The target is a tetratricopeptide repeat protein from Pontibacterium sp., and the chain shown may be only one domain of it. Repeats of this family are pairs of helices that often serve as docking surfaces for other proteins.

Target sequence: MTAIKLILIFCITTSHASEKGDIRRLSIKEIEPLVPEIIKKAQQGDPDSQLYLSFIYIKGITVKRNFNESLKWYNKAARNNQPEAQYGMGWNHLVGRYGFKKDPKTALSWFHKSAAGGYQKSYSMLGQLYRGLRFPFLKDSEKAYYWYKKSAEEGHYPSKARSEFMVGCYEYFGGGGNPINKSLGREYIERSRASGYKPADRYLLTGDPEVLYHMCFYR

The binder is a 68-residue miniprotein with three strands and a long helix.

Starting binder sequence: MLKVKMTVRLEYDEGQKKWYIVVYLKFDDENPIVFEEVKSPEDKEEVLKKVLDIAKDIIDIKKELQGD

This is the structural model for those sequences.
């Protein structure tokens, strides 16, 4: 069996909290004149420029596309504390890509570094990992609640909306260090619906606590 | 419900002069790319096996995101 060369999951997204100065918002034609300076800064160790150079190589903007160069610069950005690249490293360890073993504990460490840098998608990922459904040895309901709460208050759609639903779950049924508070639970579920989270519509239409419990803890 | 859209392509990487399976994913507002080298795009058995291995990983990602 030939050794499988698994390749980096590279997260390319628009972030509402960090849209200023993010060149990936620009058209390819607008990026092209910026590439020489991005290369220079990346080589000098600037972590945002290293993330952008990774994007430049994966898109082939003024350079021939090169997946290995993209991976190299992505890893450098993560090591230089670029929070989005650290989020991607968390995913790489969660799924076990080229050069990375599937290691949820290491993934958790990367998501913590990313969250410390303010990358809001890592807040909901920490909530999910501490929820412990897939990796029971990581379960910590108080930490899950903390991180879902941080995502619900400081995050952006769609992570914000899903996290509001999960905060609502912990409040409604009691959990994550909270007593039962059905009124607050319903309030967060309504916030989740208003934020565009479709599953919240299903509960609010039926009003059935058993439907909600299944959505909260068995999905 | 988290929707995952997956587009699978066989693409030549000019920078390395190598063939890749490239999987373009969409998770809500995220667009990750998964790529894996293949020796030849004509070896359909090896290509299919690698696509299925990637698809298995994508299923794991979806389960983690949804808490299944």
């Amino acid at each position: 069996m030939t050794a499988i060369k698994l390749i980096l999951i590279f997260c390319i997204t628009t972030s509402h909290a960090s849209e200023k100065g993010d060149i990936r918002r620009l058209s390819i034609k607008e990026i092209e004149p910026l590439v020489p300076e991005i290369i220079k800064k990346a080589q000098q160790g600037d972590p945002d420029s290293q993330l952008y150079l990774s994007f430049i190589y994966i898109k082939g903007i003024t350079v021939k596309r090169n997946f290995n160069e993209s991976l190299k610069w992505y890893n450098k950005a993560a090591r230089n504390n670029q929070p989005e690249a650290q989020y991607g490293m968390g995913w790489n360890h969660l799924v076990g890509r080229y050069g990375f073993k599937k290691d949820p504990k290491t993934a958790l460490s990367w998501f913590h570094k990313s969250a410390a840098g303010g990358y809001q998608k890592s807040y909901s990922m920490l909530g999910q990992l501490y929820r412990g459904l897939r990796f029971p040895f990581l379960k910590d309901s108080e930490k899950a609640y903390y991180w879902y709460k941080k995502s619900a208050e400081e995050g952006h759609y769609p992570s914000k909306a899903r996290s509001e639903f999960m905060v609502g779950c912990y409040e409604y049924f009691g959990g994550g260090g909270n007593p039962i508070n059905k009124s607050l639970g319903r309030e967060y579920i309504e916030r989740s619906r208003a934020s565009g989270y479709k599953p919240a519509d299903r509960y609010l239409l039926t009003g059935d606590p058993e439907v909600l419990y299944h959505m909260c803890f068995y999905r | 419900m988290l929707k995952v859209k997956m587009t699978v392509r066989l693409e030549y990487d000019e920078g390395q002069k190598k063939w890749y399976i490239v999987v373009y994913l969409k998770f809500d507002d995220e667009n990750p790319i998964v790529f894996e080298e293949v020796k030849s795009p004509e070896d359909k058995e090896e290509v299919l096996k690698k696509v299925l291995d990637i698809a298995k990983d994508i299923i794991d990602i979806k389960k983690e995101l949804q808490g299944d």

Every structure and every effect on binding described here was computed by a prediction model; none was measured in a laboratory.

In its modelled pose, the starting design touched the target in three places. Its first strand and the loop after it ran along target residues Lys64 to Asn68: binder Glu11 formed a salt bridge with Arg65, the side chain of binder Asp13 hydrogen-bonded to the backbone of Asn66 and Phe67, and binder Gly15 paired backbone to backbone with Arg65. Phe35, on the third strand, sat against target Ile7, Ile58 and Phe67. In the loop before that strand, Asp29 and Glu30 both formed salt bridges with target Lys121. The binder's helix placed Ile61 and Leu65 on target Trp91, with Asp57 paired to Arg97.

## Candidate 1: Asp29Leu

The first substitution replaced Asp29, in the loop before strand 3, with leucine. It scored far below the starting design, which remained the running best. Asp29 had formed a salt bridge with target Lys121 and rested on Pro158; with leucine, the model found no placement it could trust. A likely reason is that leucine has no charge to offer the lysine.

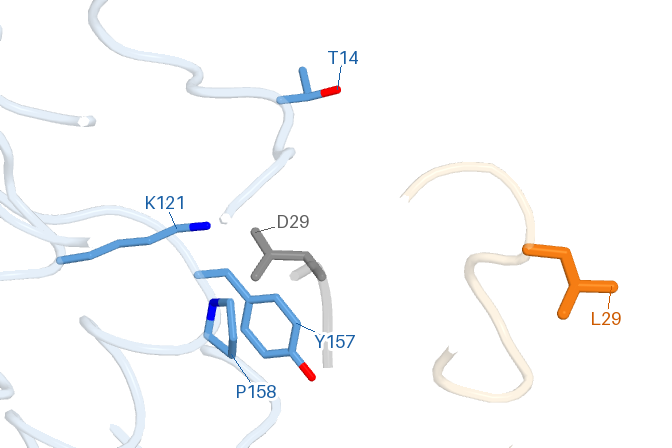
Close-up of Asp29Leu laid onto the earlier pose, with the old side chain gray, the new one orange, and target residues Thr14, Lys121, Tyr157 and Pro158 blue. Only one of the repeated predictions is pictured each time, with dashes for its possible hydrogen bonds; only those that persist from model to model count as bonds in the text.

## Candidate 2: Glu14Trp and Glu30Tyr

Two loop substitutions came together here: Glu14 to tryptophan and Glu30 to tyrosine. The pair came out behind in the prediction, and the starting design was kept. Glu14 had lain against target Lys64, while Glu30 had hydrogen-bonded to Tyr87 and formed a salt bridge with Lys121. No reliable pose emerged for the new pair. Both substitutions removed a negative charge near a target lysine, which may have hurt, but this candidate cannot say which one mattered.

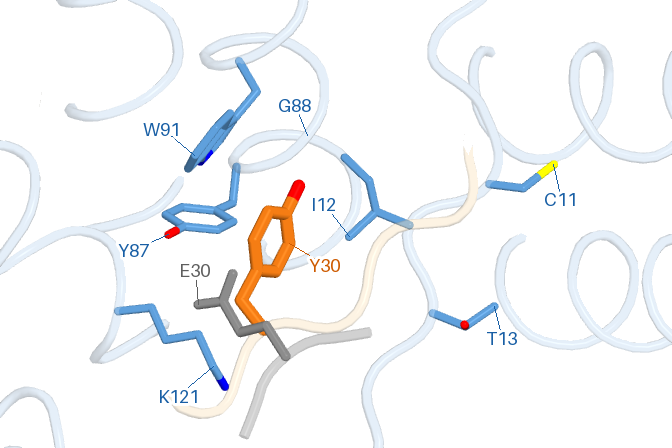
Close-up of Glu30Tyr from the paired candidate, with target residues including Tyr87, Trp91 and Lys121.

## Candidate 3: Glu30Tyr

Next, Glu30Tyr was tried alone on the starting design. It scored level with the running best, so it was not carried forward. Tyr30 still lay against target Tyr87 but gave up the salt bridge with Lys121. Elsewhere, binder Tyr24 gained a hydrogen bond to Arg65, and the backbones of Asp60 and Leu65 gained bonds to Arg134 and Arg162. Those gains may have offset the lost charge pair. The result also suggests that the previous candidate's predicted weakness came from Trp14, or from the combination, rather than from Tyr30 by itself.

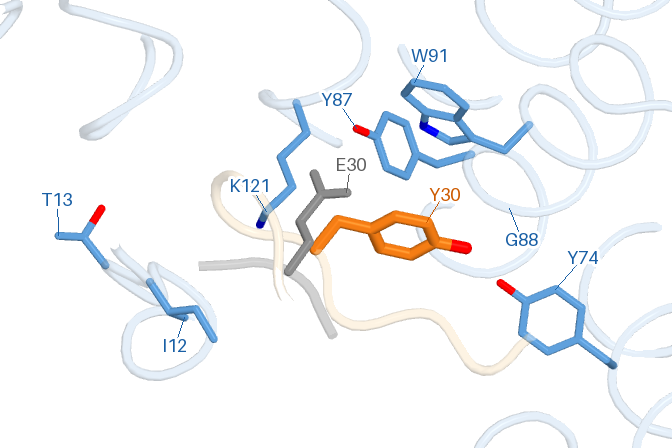
Close-up of Glu30Tyr on its own, with target residues including Tyr87, Trp91 and Lys121.

## Candidate 4: Asn31Asp and Phe35Ala

This candidate changed two neighbors on strand 3, Asn31 to aspartate and Phe35 to alanine. It was predicted to diminish binding severely, and the starting design stayed in place. Asn31 had made only slight contact with target Ile12, whereas Phe35 had covered Ile7, Ile58 and Phe67. The model could not place the new version dependably. Alanine is too small to fill the space of a phenylalanine among greasy neighbors, a plausible cause, though Asp31 was not tested apart from it.

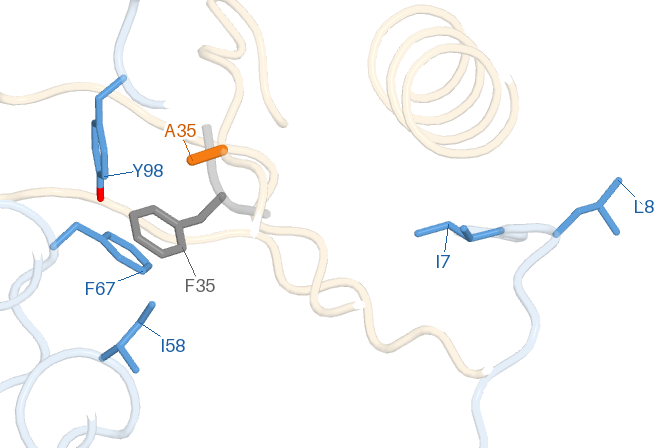
Close-up of Phe35Ala, with target residues including Ile7, Ile58 and Phe67.

## Candidate 5: Asp13Lys and Glu36Thr

Here Asp13, on strand 1, became lysine, and Glu36, on strand 3, became threonine. The candidate scored far below the running best, which did not change. The side chain of Asp13 had bonded to the target backbone at Asn66 and Phe67, while Glu36 had only brushed Lys5, Leu6 and Ile7. Neither new residue had a trustworthy position. Lysine brought a positive charge close to target Lys64 and Arg65, which may have been unwelcome; the share owed to Thr36 is unknown.

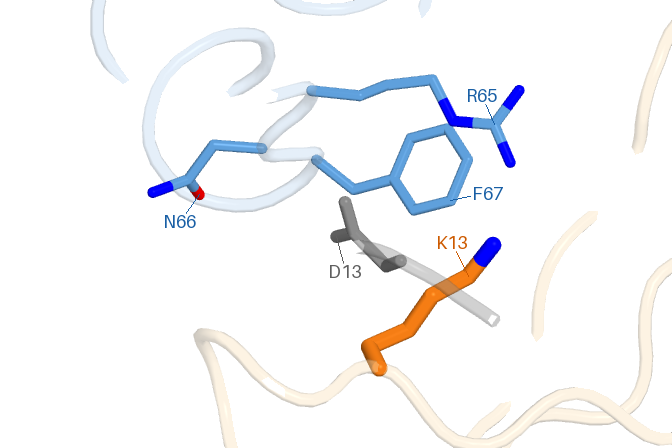
Close-up of Asp13Lys, with target residues Arg65, Asn66 and Phe67.

## Candidate 6: Glu37Ile and Gly67Lys

Glu37, at the end of strand 3, was replaced by isoleucine, and Gly67, near the binder's tail, by lysine. Together they came out far behind in the prediction, and the starting design was retained. Both original residues had made only light contact, Glu37 with target Ile7 and Gly67 with a group that included Arg131 and Arg219. No dependable pose was found. Lys67 may have been repelled by those arginines, but the sparse contacts do not really account for so large a drop.

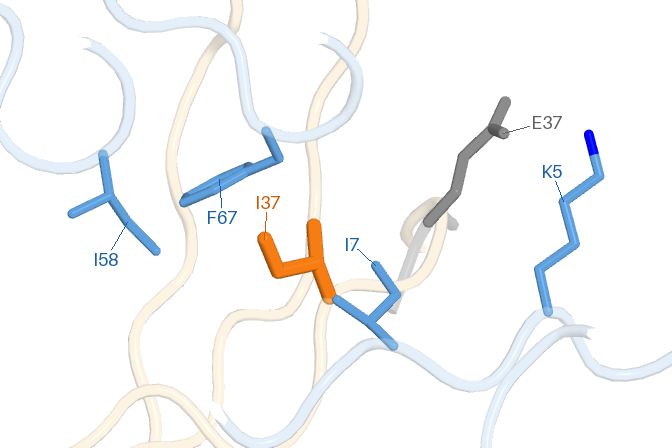
Close-up of Glu37Ile laid onto the earlier pose, with target residues Lys5, Ile7, Ile58 and Phe67.

## Candidate 7: Asp28Pro

Asp28, in the loop before strand 3, was replaced by proline. The prediction put it on a par with the running best, and the starting design was kept. Asp28 had rested on target Pro158; Pro28 held no lasting contact. Neighboring Asp29 also lost its salt bridge with Lys121, while on the helix Lys62 came to lie on Trp91 and Glu64 paired with Arg134. One charge pair may simply have made up for the other.

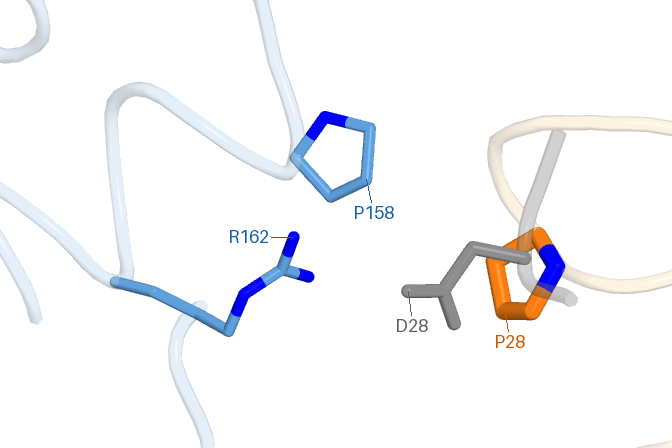
Close-up of Asp28Pro, with target residues Pro158 and Arg162.

## Candidate 8: Glu36Asn

This time Glu36, on strand 3, was changed alone, to asparagine. It was predicted to diminish binding by a large margin, leaving the starting design as the running best. Glu36 had touched target Lys5, Leu6 and Ile7 only lightly, and Asn36 gave no reliable pose. Contacts this slight do not explain a fall this steep.

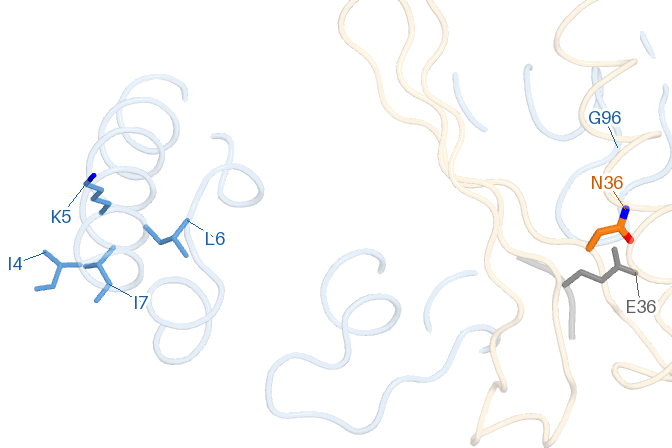
Close-up of Glu36Asn, with target residues including Lys5, Leu6 and Ile7.

## Candidate 9: Gly15Pro and Glu37Arg

Gly15, in the turn between strands 1 and 2, became proline, and Glu37 became arginine. The pair scored far below the running best and was dropped. Gly15 had paired backbone to backbone with target Arg65, and Glu37 had grazed Ile7. The model no longer settled on a pose. Proline's rigid ring may have disturbed the backbone pairing, although Arg37 could also have contributed.

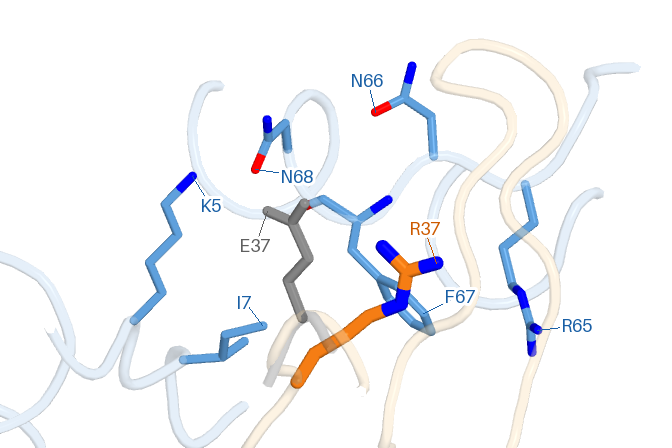
Close-up of Glu37Arg laid onto the earlier pose, with target residues including Lys5, Ile7 and Phe67.

## Candidate 10: Asp29Val

Position 29 was revisited, now with valine in place of aspartate. Once more the prediction fell far behind, and the starting design was carried on. As with leucine, the contacts with target Lys121 and Pro158 gave way to a pose the model could not vouch for. Valine is smaller than leucine but equally uncharged, so the missing negative charge remains the simplest inference.

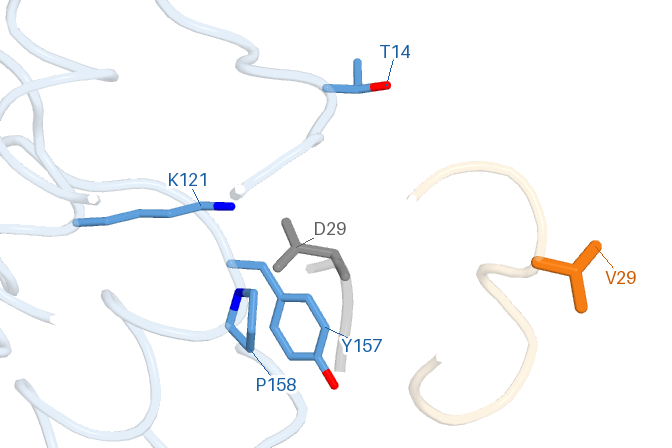
Close-up of Asp29Val laid onto the earlier pose, with target residues Thr14, Lys121, Tyr157 and Pro158.

## Candidate 11: Pro32Phe

Pro32, at the start of strand 3, was replaced by phenylalanine. This substitution was predicted to boost binding by a large margin, and it became the new running best. Pro32 had scarcely met target Phe10 and Cys11; Phe32 lay against Trp91. The side chain and backbone of binder Glu14 both gained hydrogen bonds to the backbone of Arg65, while Asp29 exchanged its salt bridge with Lys121 for a hydrogen bond to Ser159. An aromatic ring meeting another aromatic ring is a good match, and probably much of the reason.

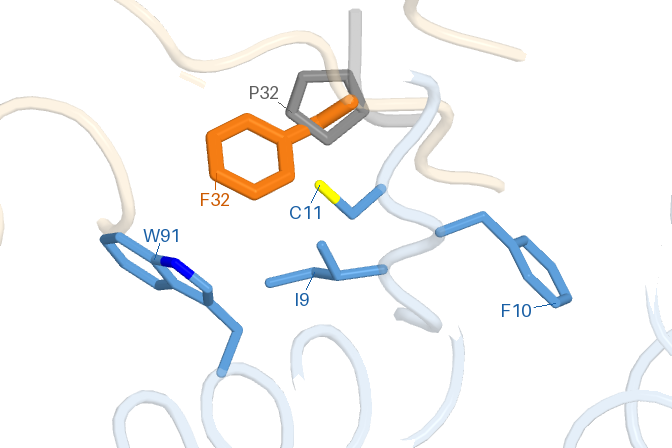
Close-up of Pro32Phe, with target residues Ile9, Phe10, Cys11 and Trp91.

## Candidate 12: Glu36Phe and Val38Thr

Working from the Phe32 design, this candidate changed Glu36 to phenylalanine and Val38, in the following loop, to threonine. It neither gained nor lost in the prediction, so the Phe32 design stayed the running best. Glu36 had been resting on target Leu6, and Phe36 lay on Tyr98 instead; position 38 had no lasting contact before or after. Binder Glu14 lost its contacts with Lys64 and Arg65. The new aromatic contact may have paid for that loss without exceeding it.

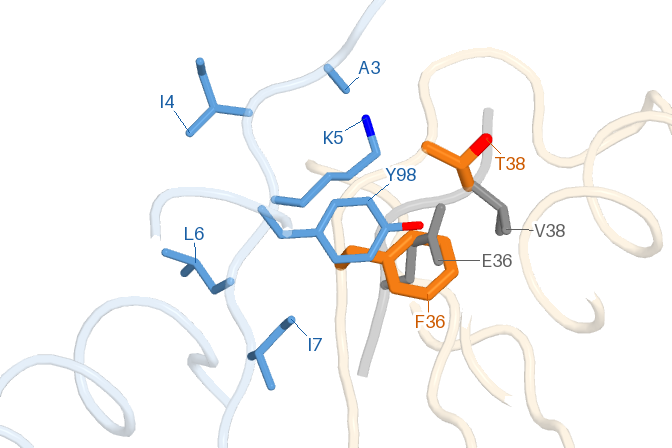
Close-up of Glu36Phe and Val38Thr, with target residues including Lys5, Leu6 and Tyr98.

## Candidate 13: Phe35Asn and Gln66Asp

Phe35 was changed to asparagine together with Gln66, near the end of the helix, to aspartate. The pair scored far below the running best and was set aside. Asp66 did gain a salt bridge with target Arg162. Asn35, however, kept only Phe67 of the Leu8, Phe10 and Phe67 that phenylalanine had covered, and binder Asp13 lost its hold on Asn66 and Phe67. A small polar side chain suits that greasy patch poorly, which may outweigh the new charge pair.

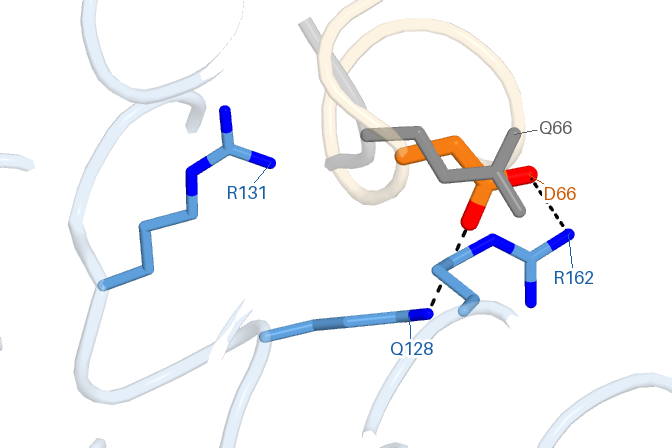
Close-up of Gln66Asp, with target residues Gln128, Arg131 and Arg162.

## Candidate 14: Gln16Glu and Leu65Thr

Gln16, in the turn between strands 1 and 2, became glutamate, and Leu65, on the helix, became threonine. The candidate came out ahead in the prediction and took over as the running best. Glu16 kept the hydrogen bond to target Asn68. Thr65 touched the target far less than Leu65, which had lain on Met125, Gln128, Leu129, Arg134 and Phe135. The whole pose shifted: Ile54 moved onto Val95, Lys50 onto Tyr98, and Asp57 paired with Lys102. The smaller threonine may have let the helix settle differently, but the two substitutions were not separated.

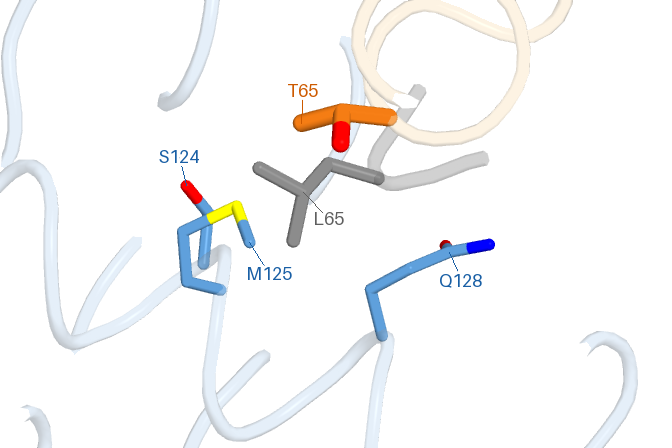
Close-up of Leu65Thr with the old binder laid onto the new pose, and target residues Ser124, Met125 and Gln128.

## Candidate 15: Glu36Lys and Gln66Leu

The next pair put lysine at position 36 and leucine at position 66. It scored above the running best and replaced it. Lys36 had no lasting contact with the target, whereas Leu66 lay on Pro158, which Gln66 had hardly touched. The pose shifted again, bringing binder Ile33 onto Ile58 and its backbone into bonds with Arg97 and Tyr98. Greasy leucine suits a proline surface, a reasonable partial explanation, though Lys36 cannot be ruled out.

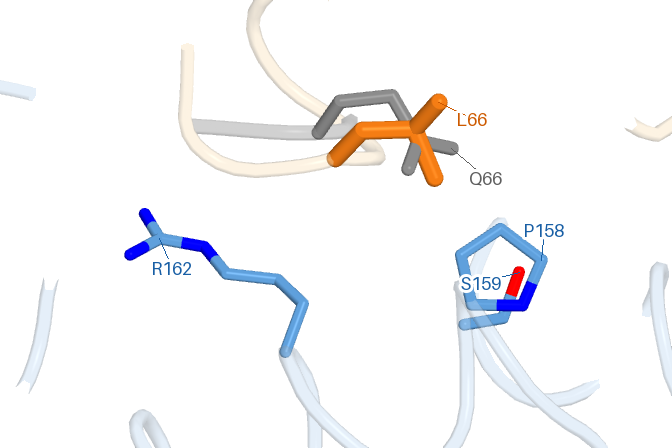
Close-up of Gln66Leu, with target residues Pro158, Ser159 and Arg162.

## Candidate 16: Gly15Ala and Leu66Arg

Gly15 was replaced by alanine and Leu66 by arginine. The prediction placed this candidate below the running best, which was kept. Arg66 stayed on target Pro158 and added a hydrogen bond to Tyr157. Ala15, though, lost the backbone pairing with Arg65, and Ile33 lost its contacts with Ile58, Arg97 and Tyr98. Arginine's positive charge near target Arg162 may have been a cost; the two substitutions remain entangled.

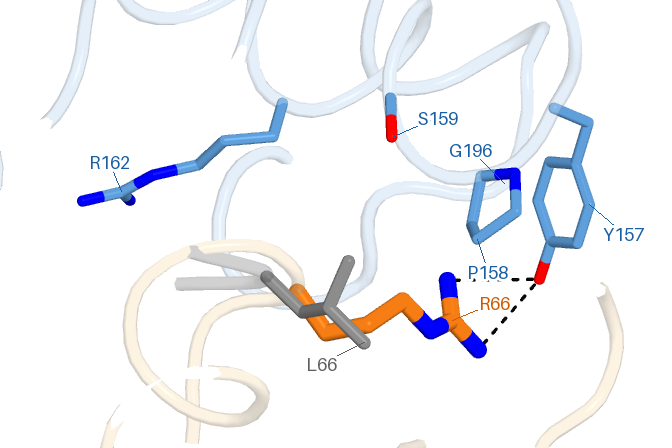
Close-up of Leu66Arg, with target residues including Tyr157, Pro158 and Arg162.

## Candidate 17: Thr65Leu and Leu66Gln

Two helix neighbors changed together, Thr65 to leucine and Leu66 to glutamine, restoring the starting residues at both positions. The pair was predicted to diminish binding greatly, so the running best stood. Leu65 reached target Trp91, and both Asp29 and Glu30 formed salt bridges with Lys121. Against that, the hydrogen bonds of Thr65 to Gln128 disappeared, as did Leu66's contact with Pro158 and Ile33's backbone bonds to Arg97 and Tyr98. Polar glutamine may suit the proline less well than leucine, but the blame cannot be divided.

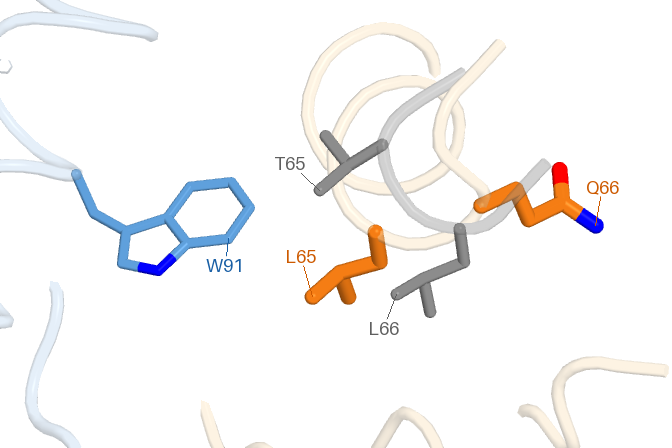
Close-up of Thr65Leu and Leu66Gln with the old binder laid onto the new pose, and target residue Trp91.

## Where the design ended

The overall best was the candidate with Lys36 and Leu66, built on Phe32, Glu16 and Thr65. It was predicted to bind far better than the starting design.

Final binder sequence: MLKVKMTVRLEYDEGEKKWYIVVYLKFDDENFIVFKEVKSPEDKEEVLKKVLDIAKDIIDIKKETLGD

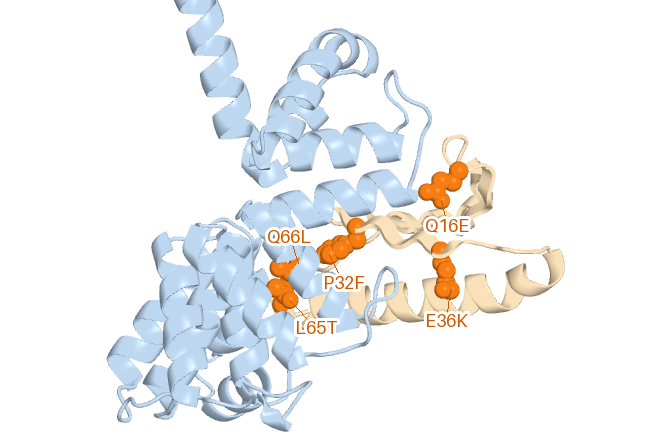
The whole final complex, with the target pale blue, the binder pale orange, and the side chains that differ from the start shown as orange spheres.

## What this target wants from a binder

The predictions favor an aromatic residue at binder position 32, facing target Trp91; this is the clearest lesson, because Pro32Phe was tested alone. They also favor keeping Phe35 over the greasy patch around Ile58 and Phe67. Alanine and asparagine there both went with large predicted losses, though each had a partner.

Along target residues Arg65 to Asn68, the modelled interface relies on acidic Glu11 and Asp13, a hydrogen-bonding residue at 16, and Gly15 in the turn. Proline and alanine at 15 both accompanied losses, again in pairs. In the loop before strand 3, Asp29 is best left acidic: leucine and valine each failed alone in the prediction. Its salt bridge with Lys121 was not always present in good poses, so that contact cannot be the whole story. Positions 28 and 30 looked more forgiving, since Asp28Pro and Glu30Tyr alone made no clear difference.

On the helix, the final design offers Ile58 and Ile61 to Trp91, Asp57 to Lys102 and Arg134, and Glu64 to Arg131. Threonine at 65 and leucine at 66 appear to work well there, but their effects were never isolated. Position 36 resists a simple rule: asparagine alone fared badly, phenylalanine with a partner was neutral, and lysine with a partner came out ahead.

What to avoid, on these predictions, is an uncharged greasy residue at 29, a small or polar one at 35, and disruption of the turn at 15. A new contact is no guarantee either: several candidates gained a salt bridge or hydrogen bond and still fell behind.